# Designing a minibinder against a DUF1893 protein

The target is a DUF1893 domain-containing protein from a Clostridiales bacterium.

Target sequence: MRDLEIATERLKQSSHSLVIAKQGRILMSRQDGGIRPLFNTLSELGEDMRGSCVADKVIGKAAAALCVLGGVKGVYTPVMSRDAKGLLADNGIIHSTTLLVPGILNKDRSDLCPLEKLTADTDDYKDIYSIVKEFLGRPI

Starting binder: SELREAMRRLGISEEEVREVYRDFARENGLDPDSEEHYELVAGHYVEKYDPAASDEENFATLMEILKALKIRLNYN

Co-folded model of the target and the binder:
Amino acid sequence: MRDLEIATERLKQSSHSLVIAKQGRILMSRQDGGIRPLFNTLSELGEDMRGSCVADKVIGKAAAALCVLGGVKGVYTPVMSRDAKGLLADNGIIHSTTLLVPGILNKDRSDLCPLEKLTADTDDYKDIYSIVKEFLGRPI
Amino acid sequence: SELREAMRRLGISEEEVREVYRDFARENGLDPDSEEHYELVAGHYVEKYDPAASDEENFATLMEILKALKIRLNYN
């Protein structure tokens, strides 16, 4: 898949954490990590995201759900959780990873990442979107 | 173990892969003695190993897996 290869190659060649490609060109790339860049992309690209391919440095269940909502057709990540793989497969999204892991860890590796825990009991991507939105809207 | 047996069947030297892991871990601030991390790497390498590919191509595959491990351990 040409767009998936384009996004993947750009991700591997740079400090970028997120690359989105469509119709042979890069639509978006970001260097800041976490779920927020992908979350913001949904509103920023809107319908332009549909049919795109995403390369992201880490894809857990939450990121996978955002890809489903965005109408993404292909996903690459060096690190994919088992729940993310299942969600992408169930929604017909082509996906590829280097390292498939049971879950995404927090930074110090002491526990699962907060979004993995918050989304543990649902595979409904609309429910997951609401969880991510609330998580990112938390005040100090 | 099933991992060790699979490596033997493919002709993959456990000693060589373990030393590559240790060298990478030392250079990247990871635990060179972690059996958990070694087994994760070696398991994915067995899965991706291509007997028809060159040693250089398979070594590049192993290095990609190690870089992904580093991302997992340093990312949220």

Every structure and outcome here is a computational prediction, not a laboratory measurement.

## 1. Isoleucine 71 to tyrosine

Changing the binder's isoleucine 71 to tyrosine is predicted to diminish binding sharply. In the parent, meaning the best design so far, Ile71 on helix 4 rests against target Lys57, Pro78 and Val79. With tyrosine, the binder cannot be placed reliably, perhaps because the ring is too large for this site.

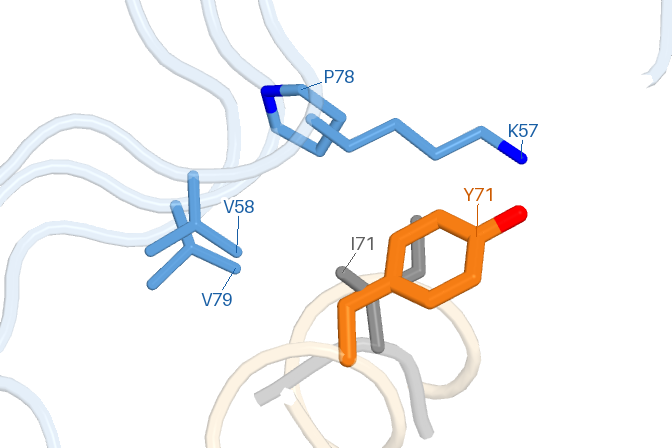
Isoleucine 71 (gray) to tyrosine (orange), with target Lys57, Val58, Pro78 and Val79 in blue. Throughout, dashed lines are the polar contacts of just the one model drawn; the discussion ignores those that don't recur across predictions.

## 2. Leucine 73 to alanine

Leucine 73 to alanine, also on helix 4, is predicted to be damaging. Leucine lies against target Arg109, whereas alanine hydrogen-bonds to it through the binder's backbone. New contacts nearby, from binder Leu69 to target Leu99 and binder Tyr75 to target Ile104, apparently do not repay the lost packing.

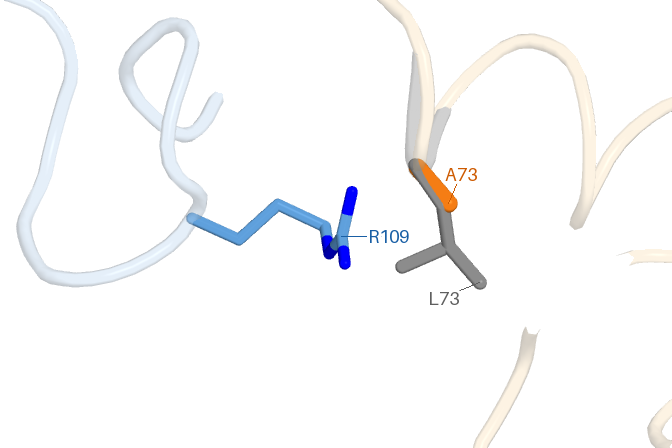
Leucine 73 to alanine, beside target Arg109.

## 3. Arginine 72 to isoleucine

Arginine 72 to isoleucine is predicted to be highly damaging. From helix 4, arginine spans target Val79, Leu99, Val101 and Leu105 and hydrogen-bonds to the backbone of Gly103. Its long hydrocarbon stem and polar tip suit this mixed surface. Isoleucine reaches only the two valines, suggesting that hydrophobicity alone is insufficient.

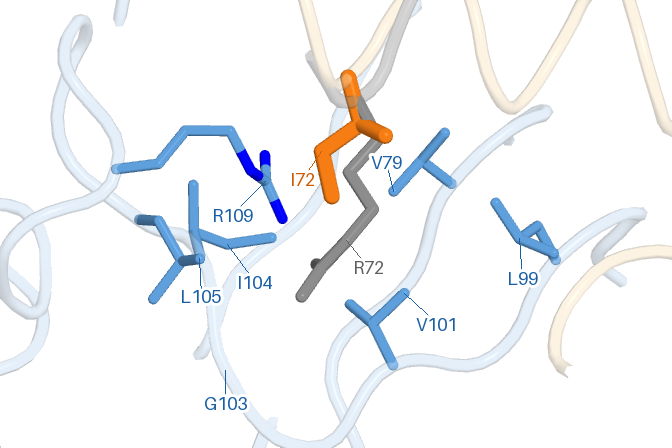
Arginine 72 to isoleucine, with target Val79, Leu99, Val101, Gly103 and Leu105.

## 4. Alanine 68 to glutamate, arginine 72 to isoleucine

Together, alanine 68 to glutamate and arginine 72 to isoleucine are predicted to diminish binding greatly. No dependable complex emerges. The parent's Ala68, on helix 4, nestles against target Pro78, Thr98 and Leu99, where a larger, charged residue may fit poorly. However, isoleucine 72 is already costly alone, so glutamate's share is unknown.

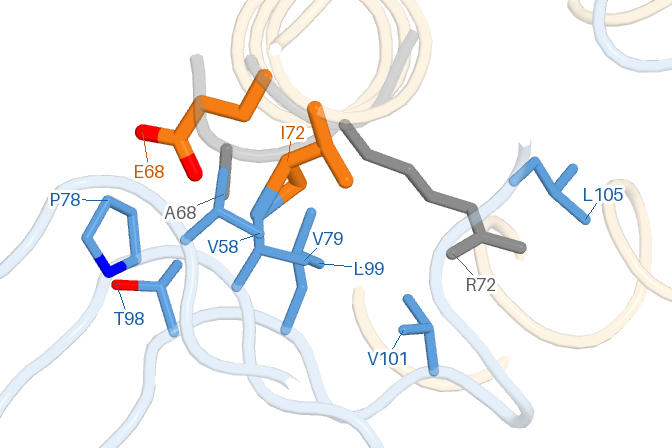
Alanine 68 to glutamate and arginine 72 to isoleucine, near target Pro78, Val79, Thr98 and Leu99.

## 5. Isoleucine 71 to valine

Trimming isoleucine 71 to valine is predicted to diminish binding. One carbon shorter, valine keeps target Val79 but loses Lys57 and Pro78. Taken with round 1, this suggests a site that prefers a medium-sized hydrophobic group.

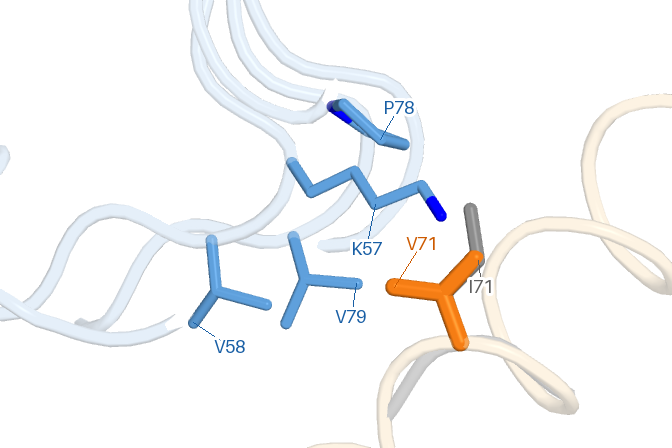
Isoleucine 71 to valine, with target Lys57, Val58, Pro78 and Val79.

## 6. Serine 13 to aspartate, histidine 44 to glutamine

Serine 13 to aspartate with histidine 44 to glutamine is predicted to boost binding, and both enter the parent. Position 13, in a binder loop, has no stable target contact before or after. On helix 3, glutamine retains histidine's hydrogen bond to the target's Leu100 backbone, while its packing moves from Leu99 and Leu100 to Thr98 and Leu99.

Target Leu99 gains binder Leu69 as a partner and loses Arg72. Binder Glu64 gives up its salt bridge to target Lys12, and binder Ile71 leaves target Lys57. Glutamine's location makes it a plausible cause, but neither replacement is tested alone.

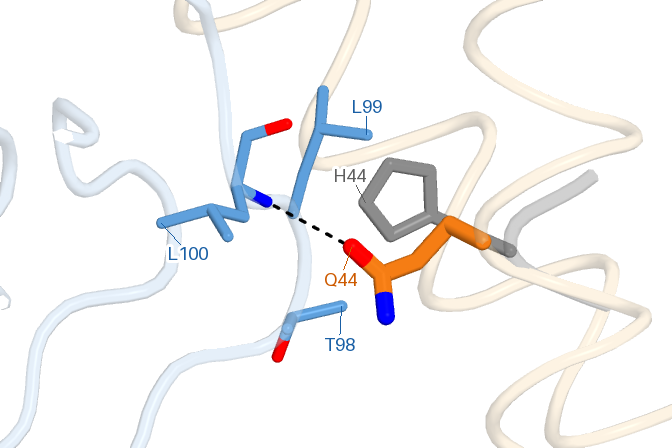
Histidine 44 to glutamine, beside target Thr98, Leu99 and Leu100.

## 7. Glutamine 44 to asparagine

Shortening glutamine 44 to asparagine is predicted to be advantageous, and this design becomes the parent. Asparagine releases target Thr98 but keeps Leu99 and the Leu100 backbone bond. Binder Leu40, Arg72 and Tyr75 gain contacts with target Val101, Leu99 and Gly34, respectively. Making the same bond with a shorter amide may let the surfaces settle closer.

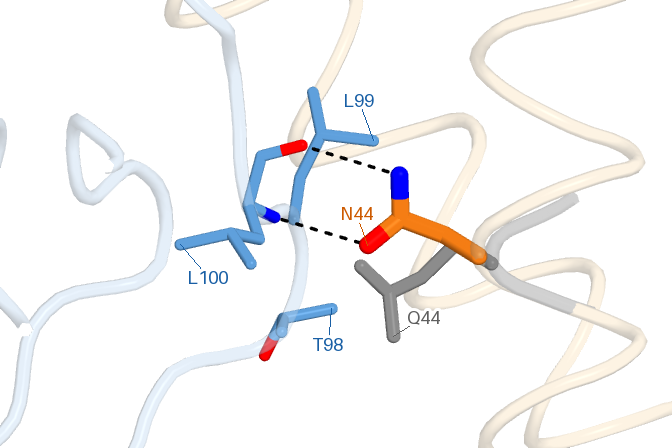
Glutamine 44 to asparagine, beside target Thr98, Leu99 and Leu100.

## 8. Leucine 69 to histidine

Leucine 69 to histidine, on helix 4, is predicted to be damaging. Leucine sits against target Leu99, which histidine only grazes, and binder Arg72 loses its bond to target Gly103. A polar ring is probably a poorer partner for that hydrophobic side chain.

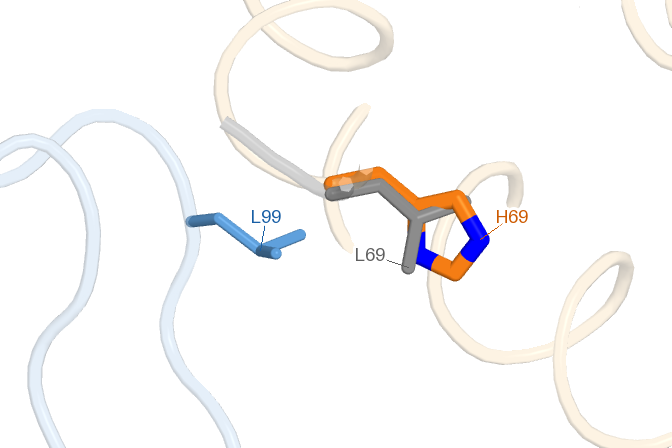
Leucine 69 to histidine, next to target Leu99.

## 9. Arginine 72 to asparagine, tyrosine 75 to phenylalanine

Pairing arginine 72 to asparagine with tyrosine 75 to phenylalanine is predicted to diminish binding. Asparagine retains only target Val79. In the binder's terminal loop, Tyr75 touches target Gly34, Lys57 and Val58 and hydrogen-bonds to the Gly34 backbone; phenylalanine, lacking the hydroxyl, makes no lasting contact here. Either loss could contribute.

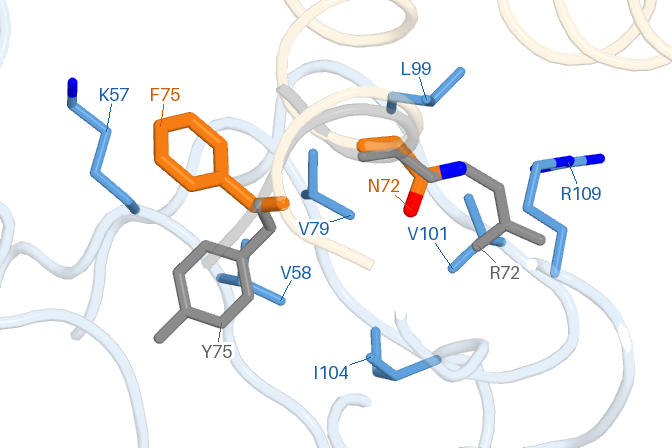
Arginine 72 to asparagine and tyrosine 75 to phenylalanine, with target Lys57, Val58, Val79, Leu99 and Val101.

## 10. Asparagine 44 to isoleucine, arginine 72 to phenylalanine

Asparagine 44 to isoleucine plus arginine 72 to phenylalanine is predicted to be severely damaging. Isoleucine merely brushes target Thr98 and Leu99, while phenylalanine preserves arginine's hydrophobic contacts. Neither side chain can hydrogen-bond, so the links to target Leu100 and Gly103 vanish. Binder Lys48 also loses its bond to the target's Thr97 backbone. These losses seem to outweigh gains elsewhere, including the restored salt bridge from binder Glu64 to target Lys12.

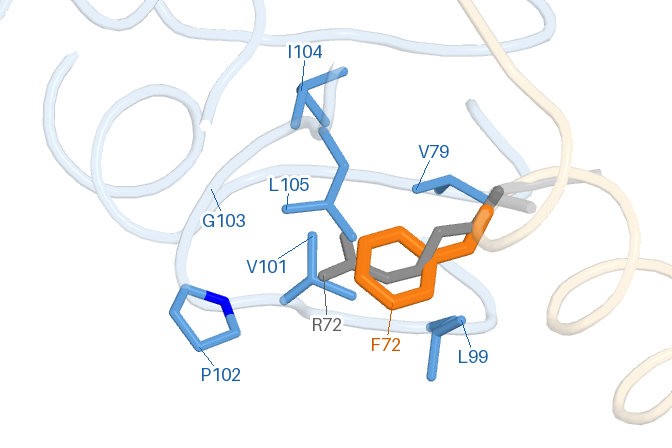
Arginine 72 to phenylalanine, with target Val79, Leu99, Val101, Gly103 and Leu105.

## 11. Glutamate 64 to glutamine, alanine 68 to proline

Binding is predicted to diminish steeply with glutamate 64 to glutamine and alanine 68 to proline, both on helix 4. Position 64 hardly meets the target in either form. Proline keeps alanine's neighbours, but the binder shifts: its Arg72 loses target Leu99 and Gly103, and its Tyr75 stops packing against target Gly34. Proline lacks a backbone amide hydrogen and may distort the helix, though its effect is not isolated.

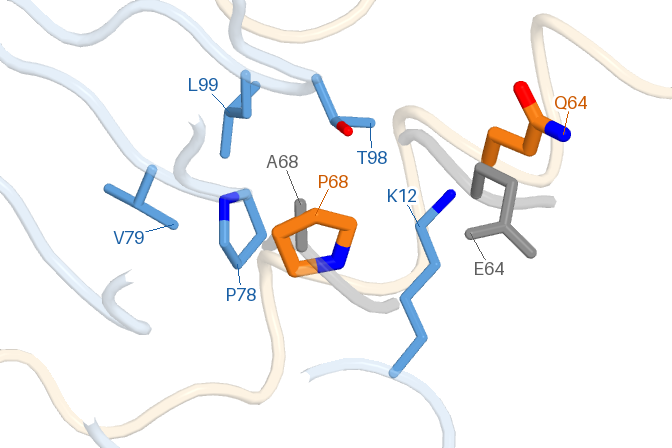
Glutamate 64 to glutamine and alanine 68 to proline, with target Lys12, Pro78, Thr98 and Leu99.

## 12. Lysine 48 to arginine, alanine 68 to methionine

Combining lysine 48 to arginine with alanine 68 to methionine is predicted to be very damaging. The parent's Lys48, on helix 3, bonds to the target's Thr97 backbone and leans on Thr98. The variant has no trustworthy bound arrangement, so crowding by methionine in alanine's small space remains a conjecture.

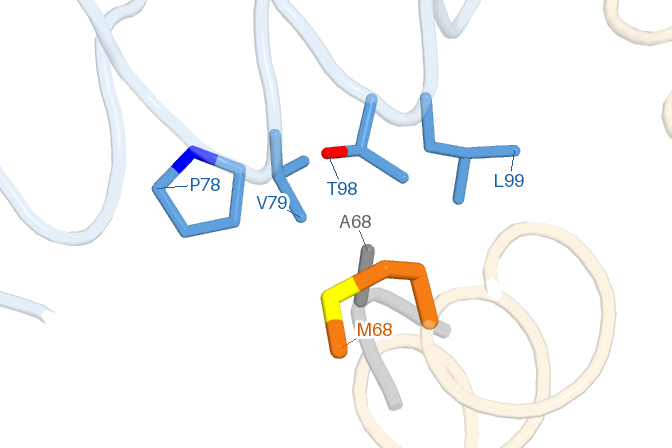
Alanine 68 to methionine, among target Pro78, Val79, Thr98 and Leu99.

## 13. Leucine 73 to lysine

Leucine 73 to lysine is predicted to diminish binding greatly. In this parent, leucine both lies against target Arg109 and bonds to it through its own backbone. Lysine scarcely touches it, possibly because the positive charges repel. Binder Ile71 also loses target Val79, and binder Arg72 loses target Leu99 and Gly103.

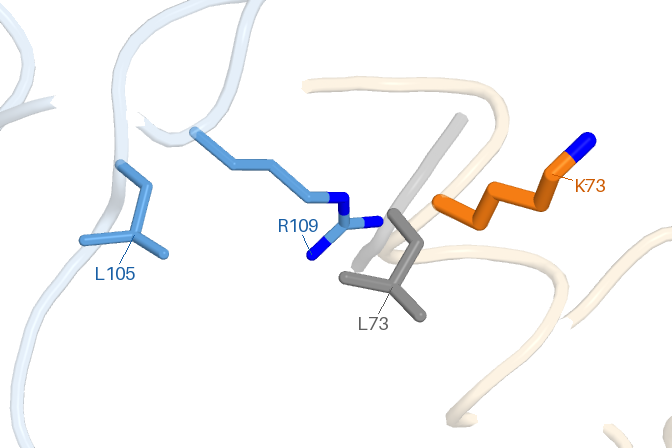
Leucine 73 to lysine, with target Leu105 and Arg109.

## 14. Leucine 40 to tyrosine, asparagine 44 to tryptophan

On helix 3, leucine 40 to tyrosine and asparagine 44 to tryptophan are jointly predicted to be highly damaging. Leucine contacts target Leu99 and Val101, tyrosine only Leu99. Tryptophan covers target Leu99 and Leu100 without the backbone bond. Binder Lys48 switches its bond from target Thr97 to Thr98, and binder Leu69 and Arg72 leave target Leu99, suggesting that the bulky rings disturb the surrounding fit.

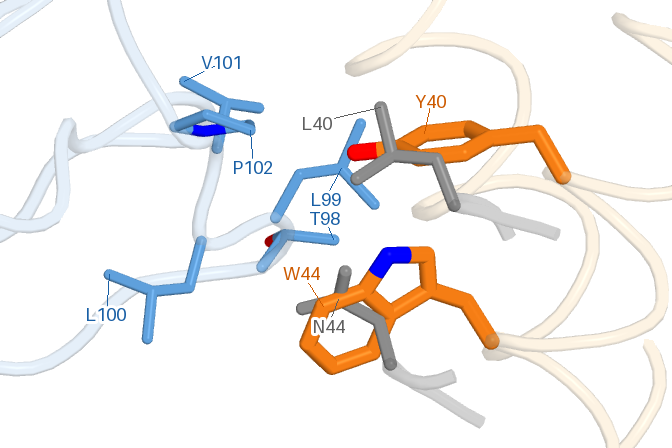
Leucine 40 to tyrosine and asparagine 44 to tryptophan, along target Thr98 to Pro102.

## 15. Asparagine 44 to phenylalanine

By itself, asparagine 44 to phenylalanine is predicted to diminish binding sharply. The ring touches target Leu99 but cannot bond to Leu100. Binder Leu40 loses target Leu99 and Val101, and binder Lys48 loses its bond to target Thr97. This single replacement supports the inference that position 44 needs a compact hydrogen-bonding group.

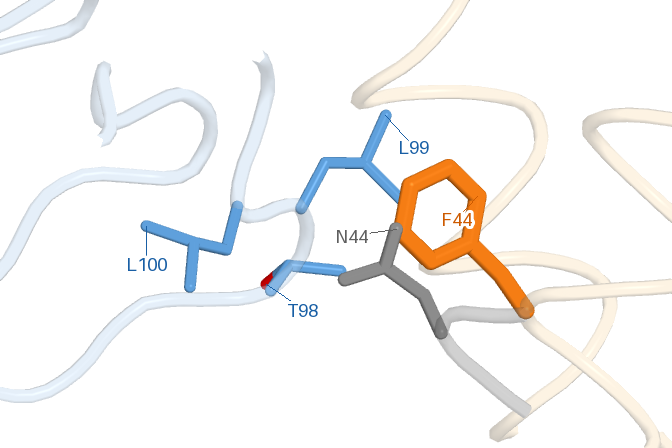
Asparagine 44 to phenylalanine, beside target Thr98, Leu99 and Leu100.

## 16. Arginine 72 to tyrosine, tyrosine 75 to phenylalanine

Arginine 72 to tyrosine with tyrosine 75 to phenylalanine is predicted to be tolerated; with no clear gain, the parent stays. Tyrosine reproduces arginine's hydrophobic contacts and its bond to target Gly103. Phenylalanine loses the bond to target Gly34 but meets Val58 and Ile104. This design differs from round 9 only at position 72, so tyrosine outperforms asparagine there, probably by combining broad packing with a polar tip.

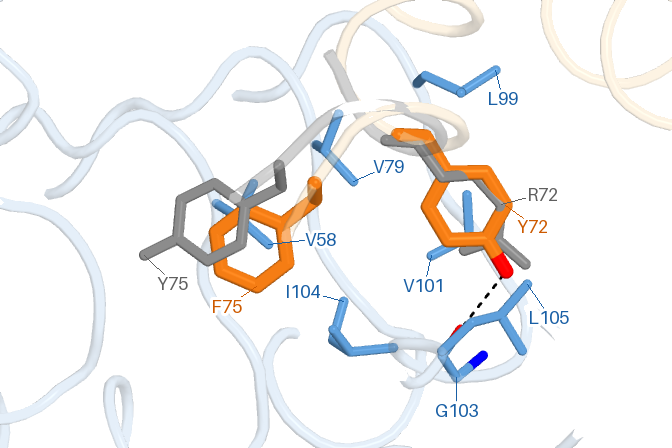
Arginine 72 to tyrosine and tyrosine 75 to phenylalanine, with target Val58, Val79, Gly103, Ile104 and Leu105.

## 17. Leucine 40 to threonine, leucine 73 to glutamate

Leucine 40 to threonine alongside leucine 73 to glutamate is predicted to be severely damaging. The smaller threonine keeps target Leu99 but loses Val101. Glutamate stays against target Arg109 and adds a salt bridge, yet binder Arg72 loses target Gly103 and Leu105, and binder Tyr75 loses its bond to target Gly34. The charge pair apparently cannot compensate, whichever replacement causes these losses.

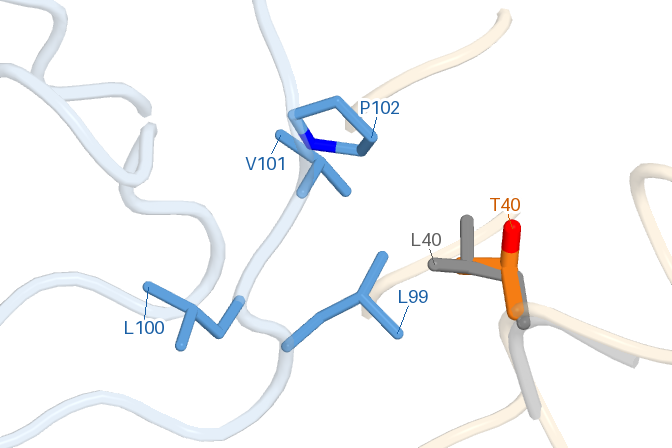
Leucine 40 to threonine, near target Leu99, Leu100, Val101 and Pro102.

## 18. Leucine 40 to isoleucine

Changing leucine 40 to isoleucine is predicted to diminish binding. Isoleucine holds target Leu99 but trades Val101 for Pro102, and binder Arg72 slips off target Leu99. Since these side chains are isomers, the position of the branch seems to matter.

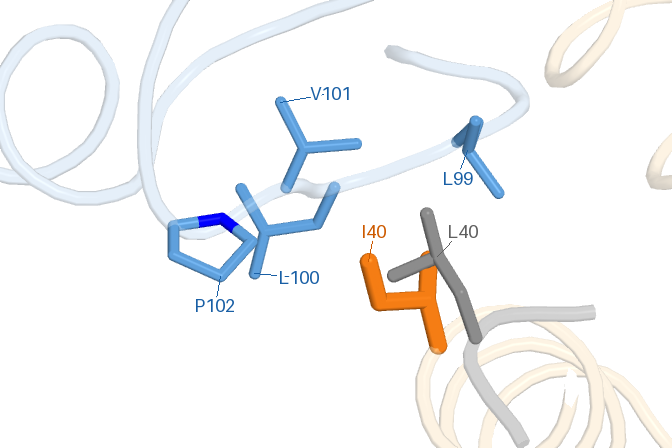
Leucine 40 to isoleucine, near target Leu99, Leu100, Val101 and Pro102.

## 19. Glutamate 64 to aspartate, asparagine 76 to glutamine

Glutamate 64 to aspartate with asparagine 76 to glutamine is predicted to leave binding essentially unchanged, and neither is kept. Binder position 64 remains marginal to the interface, and either amide at the terminal position 76 touches target Lys107. Binder Tyr75 loses its packing against target Gly34 without evident cost.

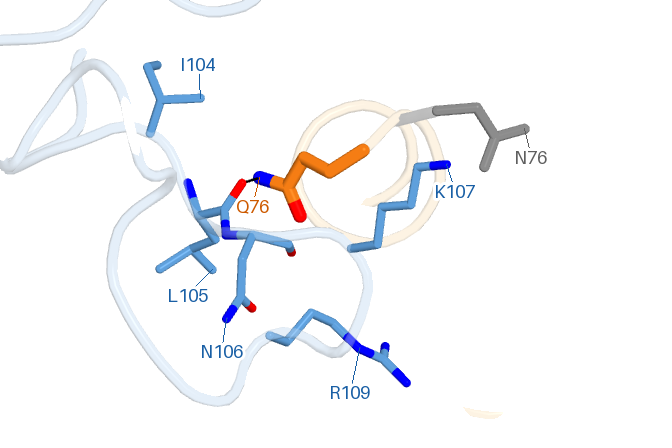
Asparagine 76 to glutamine, with target Asn106, Lys107 and Arg109.

## The resulting design

The best design comes from round 7 and carries serine 13 to aspartate and histidine 44 to asparagine. It is predicted to bind far better than the starting binder, with a confidently modelled interface.

Final binder: SELREAMRRLGIDEEEVREVYRDFARENGLDPDSEEHYELVAGNYVEKYDPAASDEENFATLMEILKALKIRLNYN

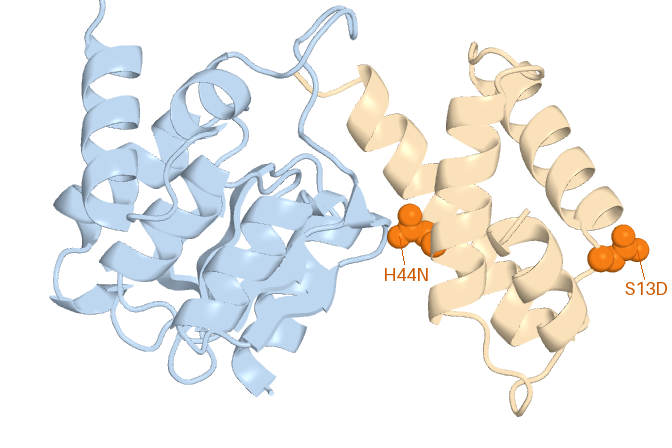
The final complex, with the target pale blue, the binder pale orange and the changed side chains, Asp13 and Asn44, as orange spheres.

## What this target wants

The predictions favor hydrophobic packing around target Leu99, combined with hydrogen bonds to the nearby target backbone. On binder helix 3, that means leucine at 40, a short amide at 44 bonding to target Leu100, and lysine at 48 reaching target Thr97, although that lysine is never varied alone.

On helix 4, they favor leucine at 69 and 73, isoleucine at 71, and probably a small residue at 68. Position 72 appears to need both reach and a polar tip for target Gly103: arginine serves, as does tyrosine when paired with phenylalanine 75. Binder positions 64 and 76 accept conservative changes.

The predictions argue against large or purely hydrophobic residues at binder position 44, short ones at 72, resizing 71, and adding polarity at 69 or charge at 73. They also disfavor gaining a salt bridge while giving up backbone hydrogen bonds and close packing.